# A nanobody against a Copia-like retrotransposon domain

Our target is a retrotransposon Copia-like N-terminal domain-containing protein from the Pentapetalae, a group of flowering plants. We may be looking at just one domain of it.

Target sequence: MTGKEKTSPKFEDPNHPLYLHHSDHPGVVLVSQPLAEDNYSTWSRAMMMALRAKNKVGFVDGSLEKPGSSSADELQQWNRCNDMVKSWLLNSLSREIAPSVIYCDLALEIWALEIWVELKERF

Starting nanobody: QVQLQESGGGLVQAGGSLRLSCAASGSNISTSLNGWYRQAPGKQREFVAISIRDFKQYAGSVKGRFTISRDNAKNTVYLQMNSLEPEDTAVYYCNVLQRGGRYWGQGTQVTVSA

The site on the target combines helical residues, including Tyr103, Leu108, Glu109, Ala112, Ile115 and Trp116, with loop residues such as Glu65, Cys104 and Asp105. Numbering runs sequentially along each chain, without an antibody scheme.

Every structure here is computed, and every verdict on binding comes from a prediction about the interface, not a measurement. We compare each design with the reference, the best design up to that point.

## 1. Ile52Leu/Arg102Asp

We begin with Ile52Leu/Arg102Asp, and predicted affinity falls sharply. In the reference, CDR2's Ile52 rests against the target's Ala112 and Trp116, while CDR3's Arg102 forms salt bridges with the target's Asp105 and Glu109. The variant has no reliable pose. An aspartate facing two acids is a plausible culprit, but we cannot separate the mutations.

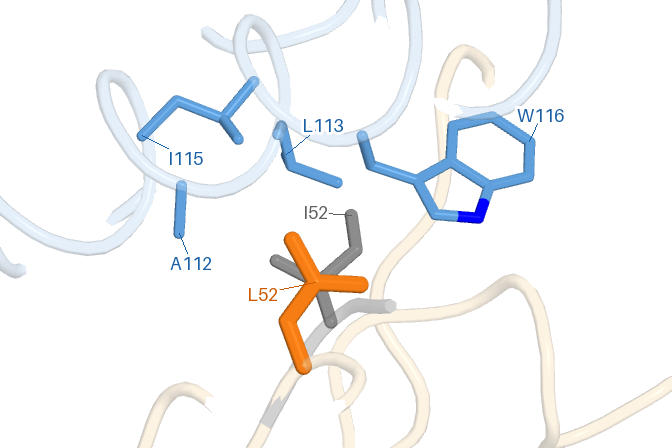
Ile52Leu beside the target's Ala112 and Trp116, with the old side chain gray, the new one orange and target residues blue. In every panel, a dashed line is a polar contact in that particular model; the text goes by what most predictions agree on, which may be fewer bonds.

## 2. Arg102Leu

Arg102Leu alone also brings a large decrease in predicted affinity, and the model cannot place the nanobody with confidence. Leucine can supply neither the salt bridges nor arginine's hydrogen bond to the backbone of the target's Tyr103. This acidic patch appears to need a positive partner.

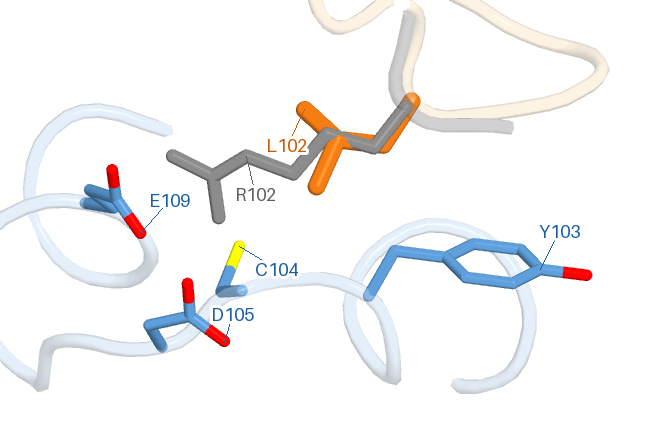
Arg102Leu, laid onto the earlier design's pose, near the target's Tyr103, Asp105 and Glu109.

## 3. Leu97Gly

With Leu97Gly in CDR3, predicted affinity falls steeply. The leucine sits against the target's Tyr103 and Cys104, and without it no trustworthy pose emerges. Glycine probably leaves a gap there and may also loosen the loop.

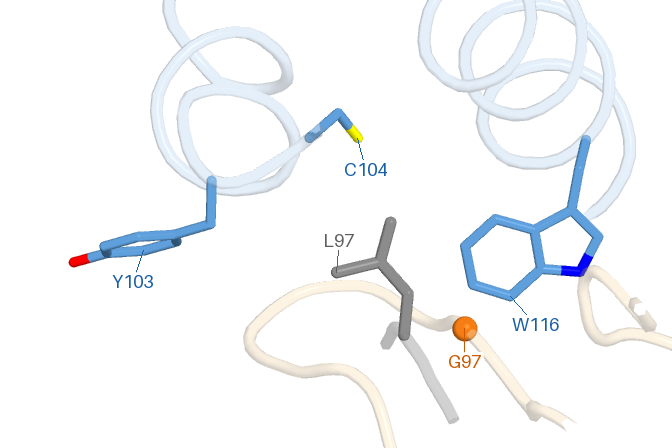
Leu97Gly near the target's Tyr103 and Cys104.

## 4. Arg53Lys/Gln57Tyr

Arg53Lys/Gln57Tyr in CDR2 leaves predicted affinity about the same. Lysine reaches the target's Trp116, where arginine has no steady contact. Tyrosine trades glutamine's hydrogen bond to the target's Asp61 backbone for packing against Gly62 and Leu108. The pose shifts, and the nanobody's Gly60 and Ser61 lose their hydrogen bonds to the target's Glu65. Gains and losses seem to cancel, and we keep neither mutation.

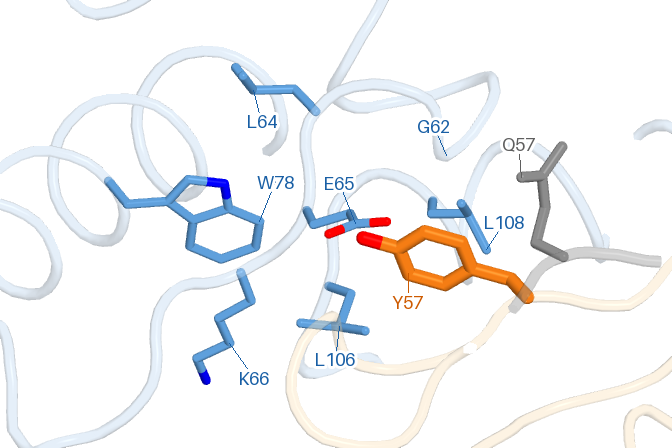
Gln57Tyr near the target's Gly62, Glu65 and Leu108.

## 5. Phe55Glu/Leu97Pro

Predicted affinity decreases with Phe55Glu/Leu97Pro. CDR2's Phe55 lies against the target's Ala112, whereas glutamate only grazes Ile115. Proline preserves the contacts with the target's Tyr103 and Cys104, though the nanobody's Arg99 loses its hydrogen bond to the target's Ser100. Either a charge on a nonpolar surface or a constrained backbone could be responsible.

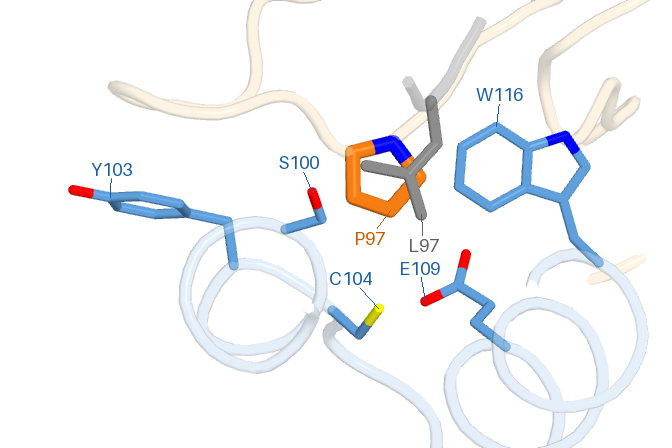
Leu97Pro near the target's Ser100, Tyr103 and Cys104.

## 6. Leu33Ile/Gly101Ile

Next comes Leu33Ile/Gly101Ile, and predicted affinity falls a long way. In the reference, CDR1's Leu33 leans on the target's Glu109, and CDR3's Gly101 just brushes Tyr103. The variant has no dependable pose. A bulky residue replacing glycine might distort the loop, but neither mutation is tested alone.

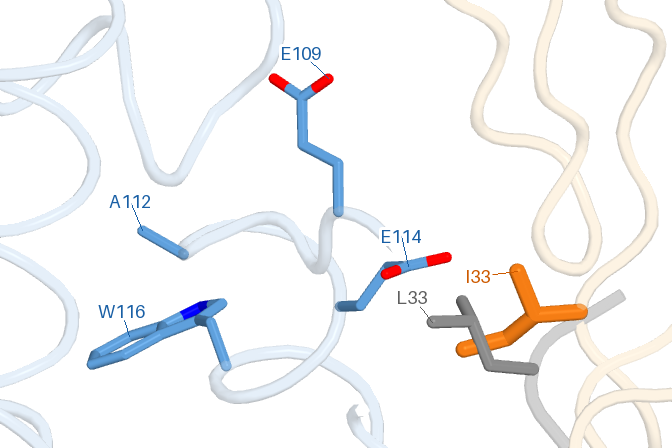
Leu33Ile near the target's Glu109 and Ala112.

## 7. Leu97Ile

With Leu97Ile, predicted affinity rises. Isoleucine keeps the contact with the target's Cys104 and packs against Ser100, where leucine favors Tyr103. The nanobody's Arg53 and Ala59 gain contacts with the target's Trp116 and Glu65, respectively. These come with a lost hydrogen bond from its Arg99 and a close approach between its Glu46 and the like-charged Glu65. Branching nearer the backbone may seat the loop better. This becomes our reference.

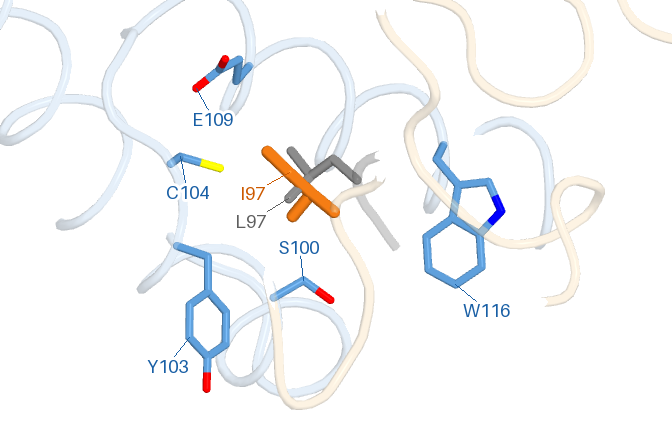
Leu97Ile near the target's Ser100, Tyr103 and Cys104.

## 8. Phe55Leu

Phe55Leu makes predicted affinity fall. Leucine touches the same target residues that phenylalanine now does, Ala112 and Ile115, although the nanobody's Ala59 loses contact with the target's Glu65. Being nonpolar is apparently not enough, and a broad ring may cover this helix better.

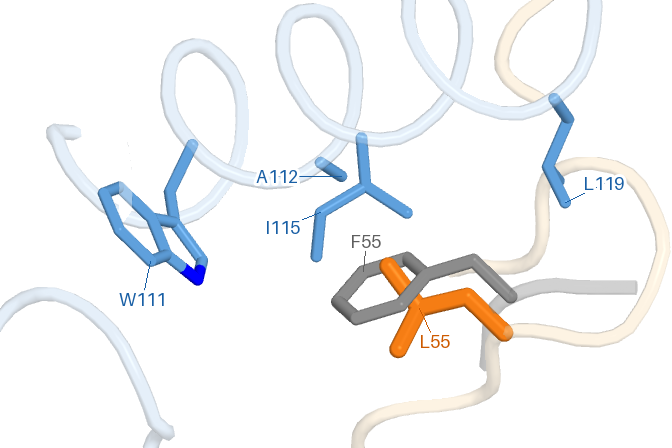
Phe55Leu beside the target's Ala112 and Ile115.

## 9. Ile52Arg

For Ile52Arg, the decrease in predicted affinity is large. Arginine still meets the target's Trp116 but gives up Ala112, and the nanobody's Arg53, Gln57 and Ala59 each lose a contact. A long, charged side chain seems to fit this nonpolar spot poorly, unsettling the rest of CDR2.

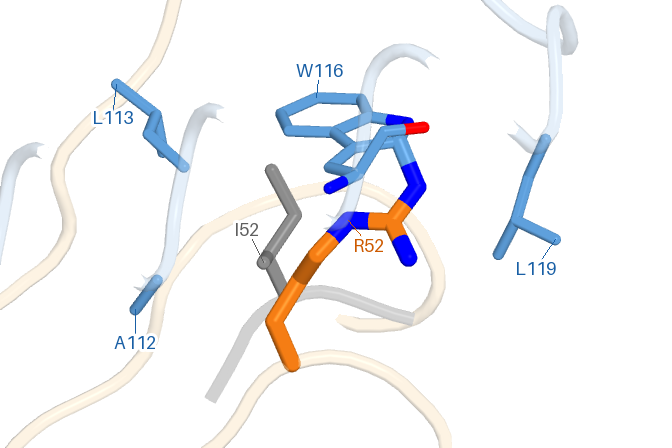
Ile52Arg near the target's Ala112 and Trp116.

## 10. Phe55His/Arg99Gly

When we make Phe55His/Arg99Gly, predicted affinity decreases. Histidine retains the contacts with the target's Ala112 and Ile115. Glycine, in CDR3, keeps a backbone hydrogen bond to the target's Ser100 but loses arginine's packing against Pro99. The cost could come from the smaller, more polar ring, a floppier loop, or both.

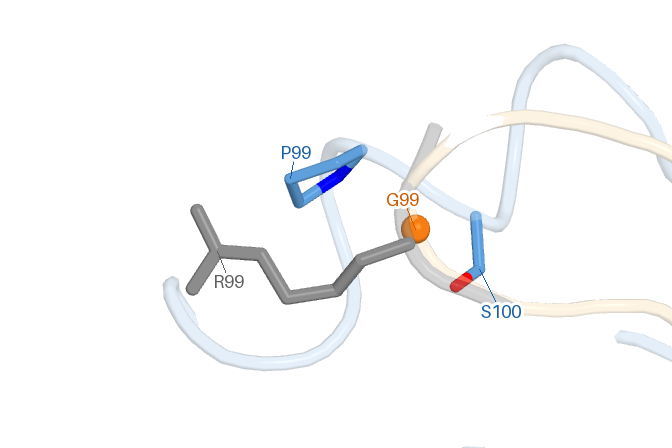
Arg99Gly near the target's Pro99 and Ser100.

## 11. Phe55Tyr/Arg99Pro

Phe55Tyr/Arg99Pro changes the same two positions, and predicted affinity increases. Tyrosine keeps an aromatic ring on the target's Ala112 and Ile115. Proline only skims the target's Pro99 and Ser100, giving up arginine's packing and backbone hydrogen bond, while the nanobody's Gln44 reaches the target's Leu75. The contacts do little to explain the gain, though proline might stiffen CDR3 usefully. Both mutations join the reference.

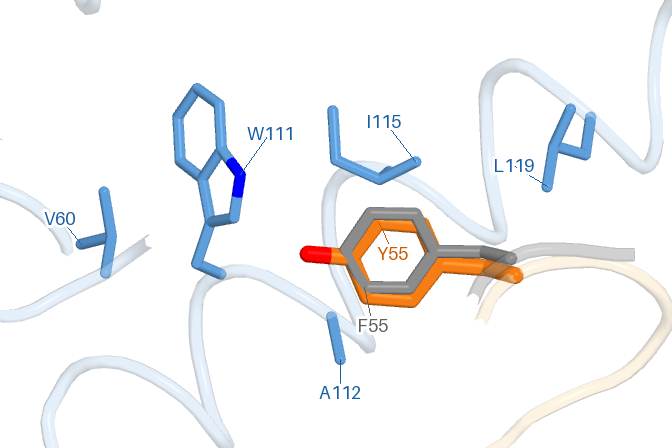
Phe55Tyr beside the target's Ala112 and Ile115.

## 12. Ile97Arg

Predicted affinity falls drastically with Ile97Arg, and no convincing pose remains. In the reference, isoleucine nestles against the target's Ser100, Tyr103 and Cys104. Arginine is probably too long and too polar for that space, even with acidic residues nearby.

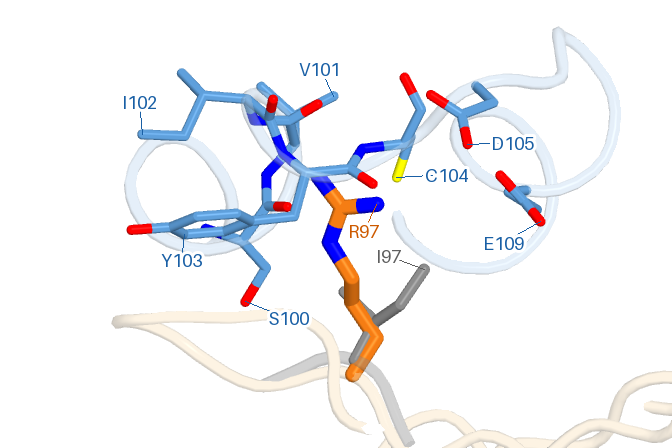
Ile97Arg, laid onto the earlier design's pose, near the target's Ser100, Tyr103 and Cys104.

## 13. Ile50Arg

Ile50Arg in CDR2 causes another steep fall in predicted affinity. Isoleucine makes a hydrophobic contact with the target's Leu108, and the arginine variant cannot be positioned reliably. Burying a charge against leucine is likely to be costly.

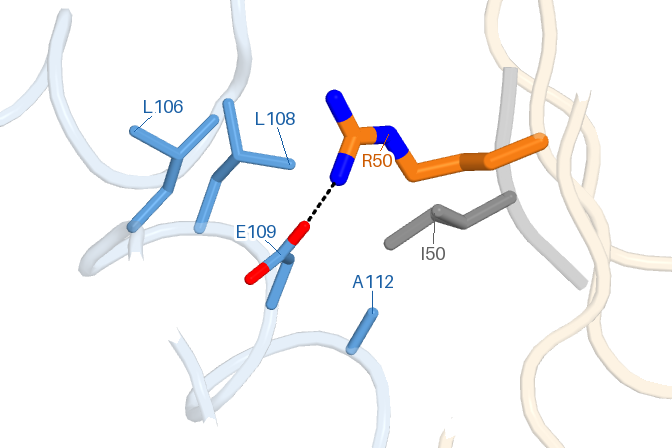
Ile50Arg near the target's Leu108 and Glu109.

## 14. Tyr55Lys

With Tyr55Lys, predicted affinity decreases greatly. Lysine keeps the contact with the target's Ala112, gains a salt bridge to Glu114, and hydrogen-bonds to Tyr40 and the Trp111 backbone. It no longer covers Ile115, however. The new polar bonds apparently cannot replace the ring, perhaps because they must compete with water.

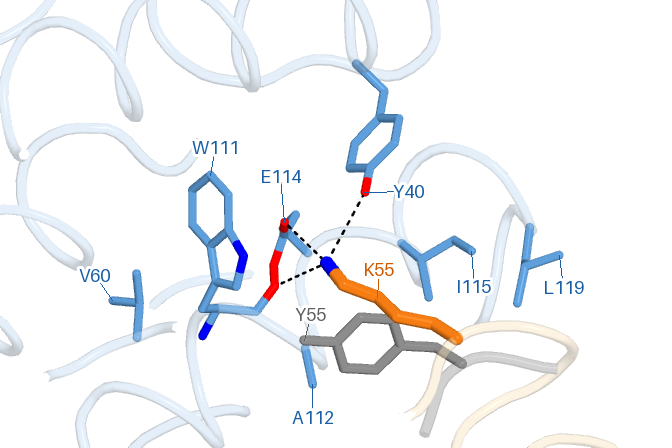
Tyr55Lys among the target's Tyr40, Trp111, Ala112, Glu114 and Ile115.

## 15. Arg53Gly

Arg53Gly makes predicted affinity rise. Arginine lies against the target's Trp116, while glycine scarcely reaches it, so the contacts do not explain the improvement. Glycine may let the CDR2 turn relax, or spare the cost of immobilizing a long side chain. We carry it forward in the reference.

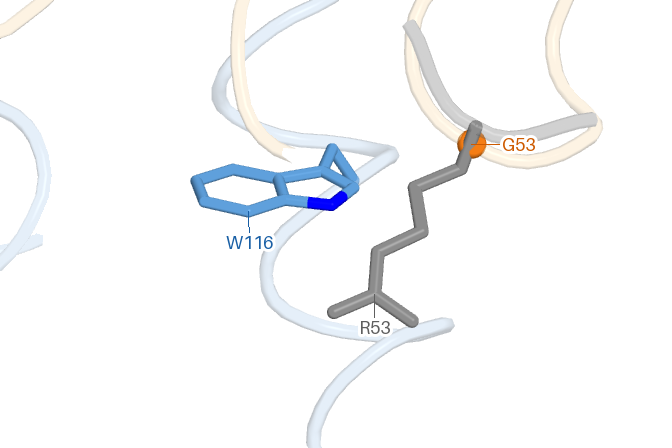
Arg53Gly beside the target's Trp116.

## 16. Tyr58Arg

Predicted affinity holds roughly steady with Tyr58Arg in CDR2. Both side chains make only glancing contact with the target's Asp61 and Gly62, although the nanobody's Gln57 gains a hydrogen bond to the Asp61 backbone. This peripheral position seems tolerant, and the reference stands.

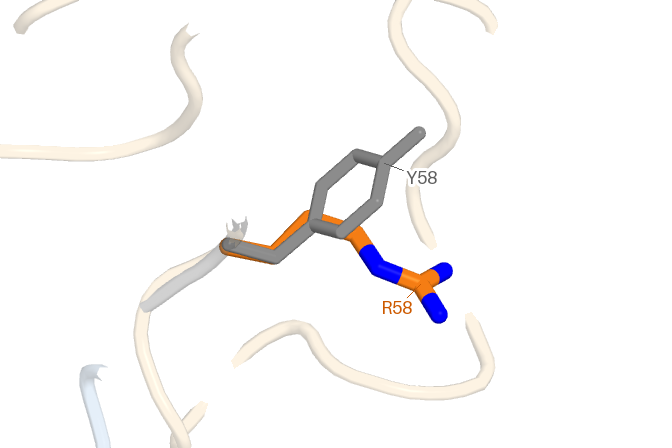
Tyr58Arg, with no target residue close enough to be drawn.

## 17. Tyr55Phe/Gly100Ser

Tyr55Phe/Gly100Ser produces little change in predicted affinity. Phenylalanine covers the target's Ala112 and Ile115 as tyrosine does. Serine, in CDR3, loses glycine's backbone hydrogen bond to the target's Tyr103. Unless the two effects offset each other, the ring matters more than its hydroxyl. Neither mutation is retained.

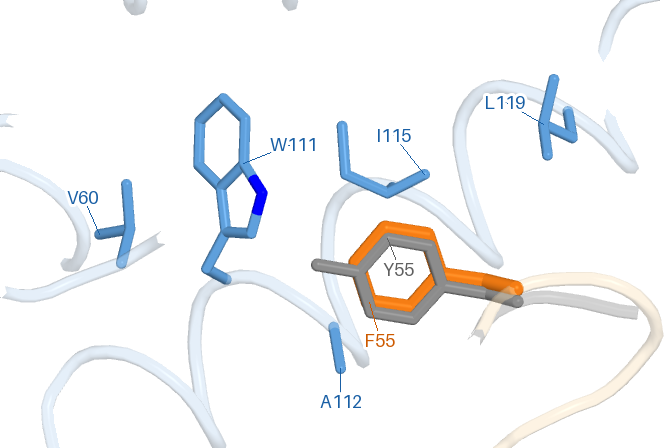
Tyr55Phe beside the target's Ala112 and Ile115.

## 18. Thr31Leu/Tyr55Arg

Under Thr31Leu/Tyr55Arg, predicted affinity falls heavily. CDR1's residue 31 goes from brushing the target's Trp116 to forming a backbone hydrogen bond with it. Arginine abandons the target's Ala112 and Ile115 and finds no lasting partner, and the nanobody's residues 59 to 61 lose contacts with the target's Gly62 and Glu65. The result resembles Tyr55Lys, though leucine may contribute.

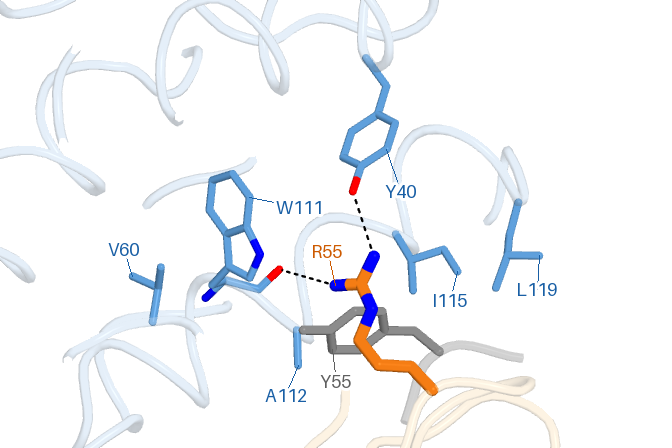
Tyr55Arg near the target's Ala112 and Ile115.

## 19. Ile52Val

With Ile52Val, predicted affinity is essentially unchanged. Valine is one carbon smaller but still meets the target's Ala112 and Trp116, suggesting that either compact, branched side chain will serve. The reference keeps isoleucine.

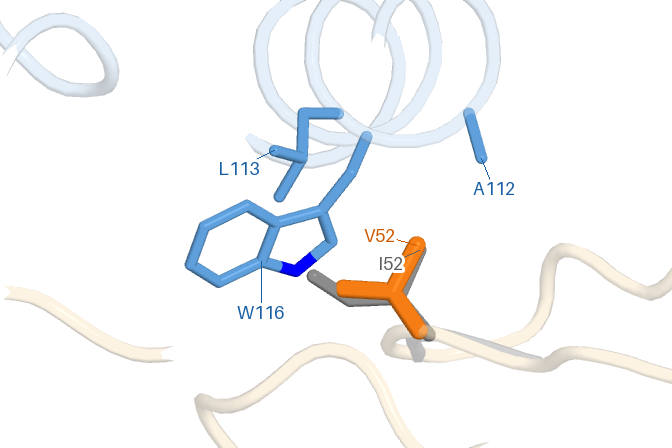
Ile52Val beside the target's Ala112 and Trp116.

## What the target wants

The best design is design 15, which carries Arg53Gly/Phe55Tyr/Leu97Ile/Arg99Pro. Its predicted affinity is far above that of the start, and its interface is modelled with confidence.

Final nanobody: QVQLQESGGGLVQAGGSLRLSCAASGSNISTSLNGWYRQAPGKQREFVAISIGDYKQYAGSVKGRFTISRDNAKNTVYLQMNSLEPEDTAVYYCNVIQPGGRYWGQGTQVTVSA

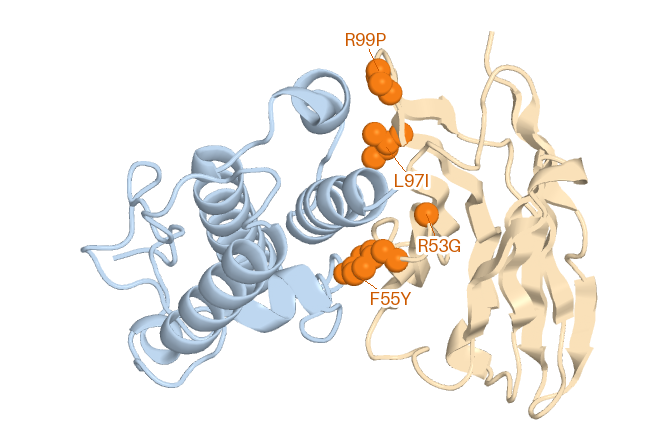
The final complex, with the target pale blue, the nanobody pale orange and the side chains that differ from the start as orange spheres.

The predictions favor a nonpolar CDR2 face along the target's helix: isoleucine at 50 against Leu108, isoleucine or valine at 52 against Ala112 and Trp116, and tyrosine or phenylalanine at 55 over Ala112 and Ile115. Beside them, glycine is preferred to arginine at 53.

In CDR3, the predictions favor isoleucine at 97 against the target's Ser100, Tyr103 and Cys104, and arginine at 102 to pair with Asp105 and Glu109. Proline at 99 is favored only as part of a double mutation. The framework's Tyr37, Phe47, Gly60 and Ser61 add modelled contacts but are never mutated.

The changes to avoid, by these predictions, are removing the side chain at 97, the positive charge at 102 or the large ring at 55, and placing a positive charge at 50, 52, 55 or 97. Although the site carries several acids, it appears to want charge where a salt bridge is already well placed, and closely fitting nonpolar side chains across its hydrophobic surface.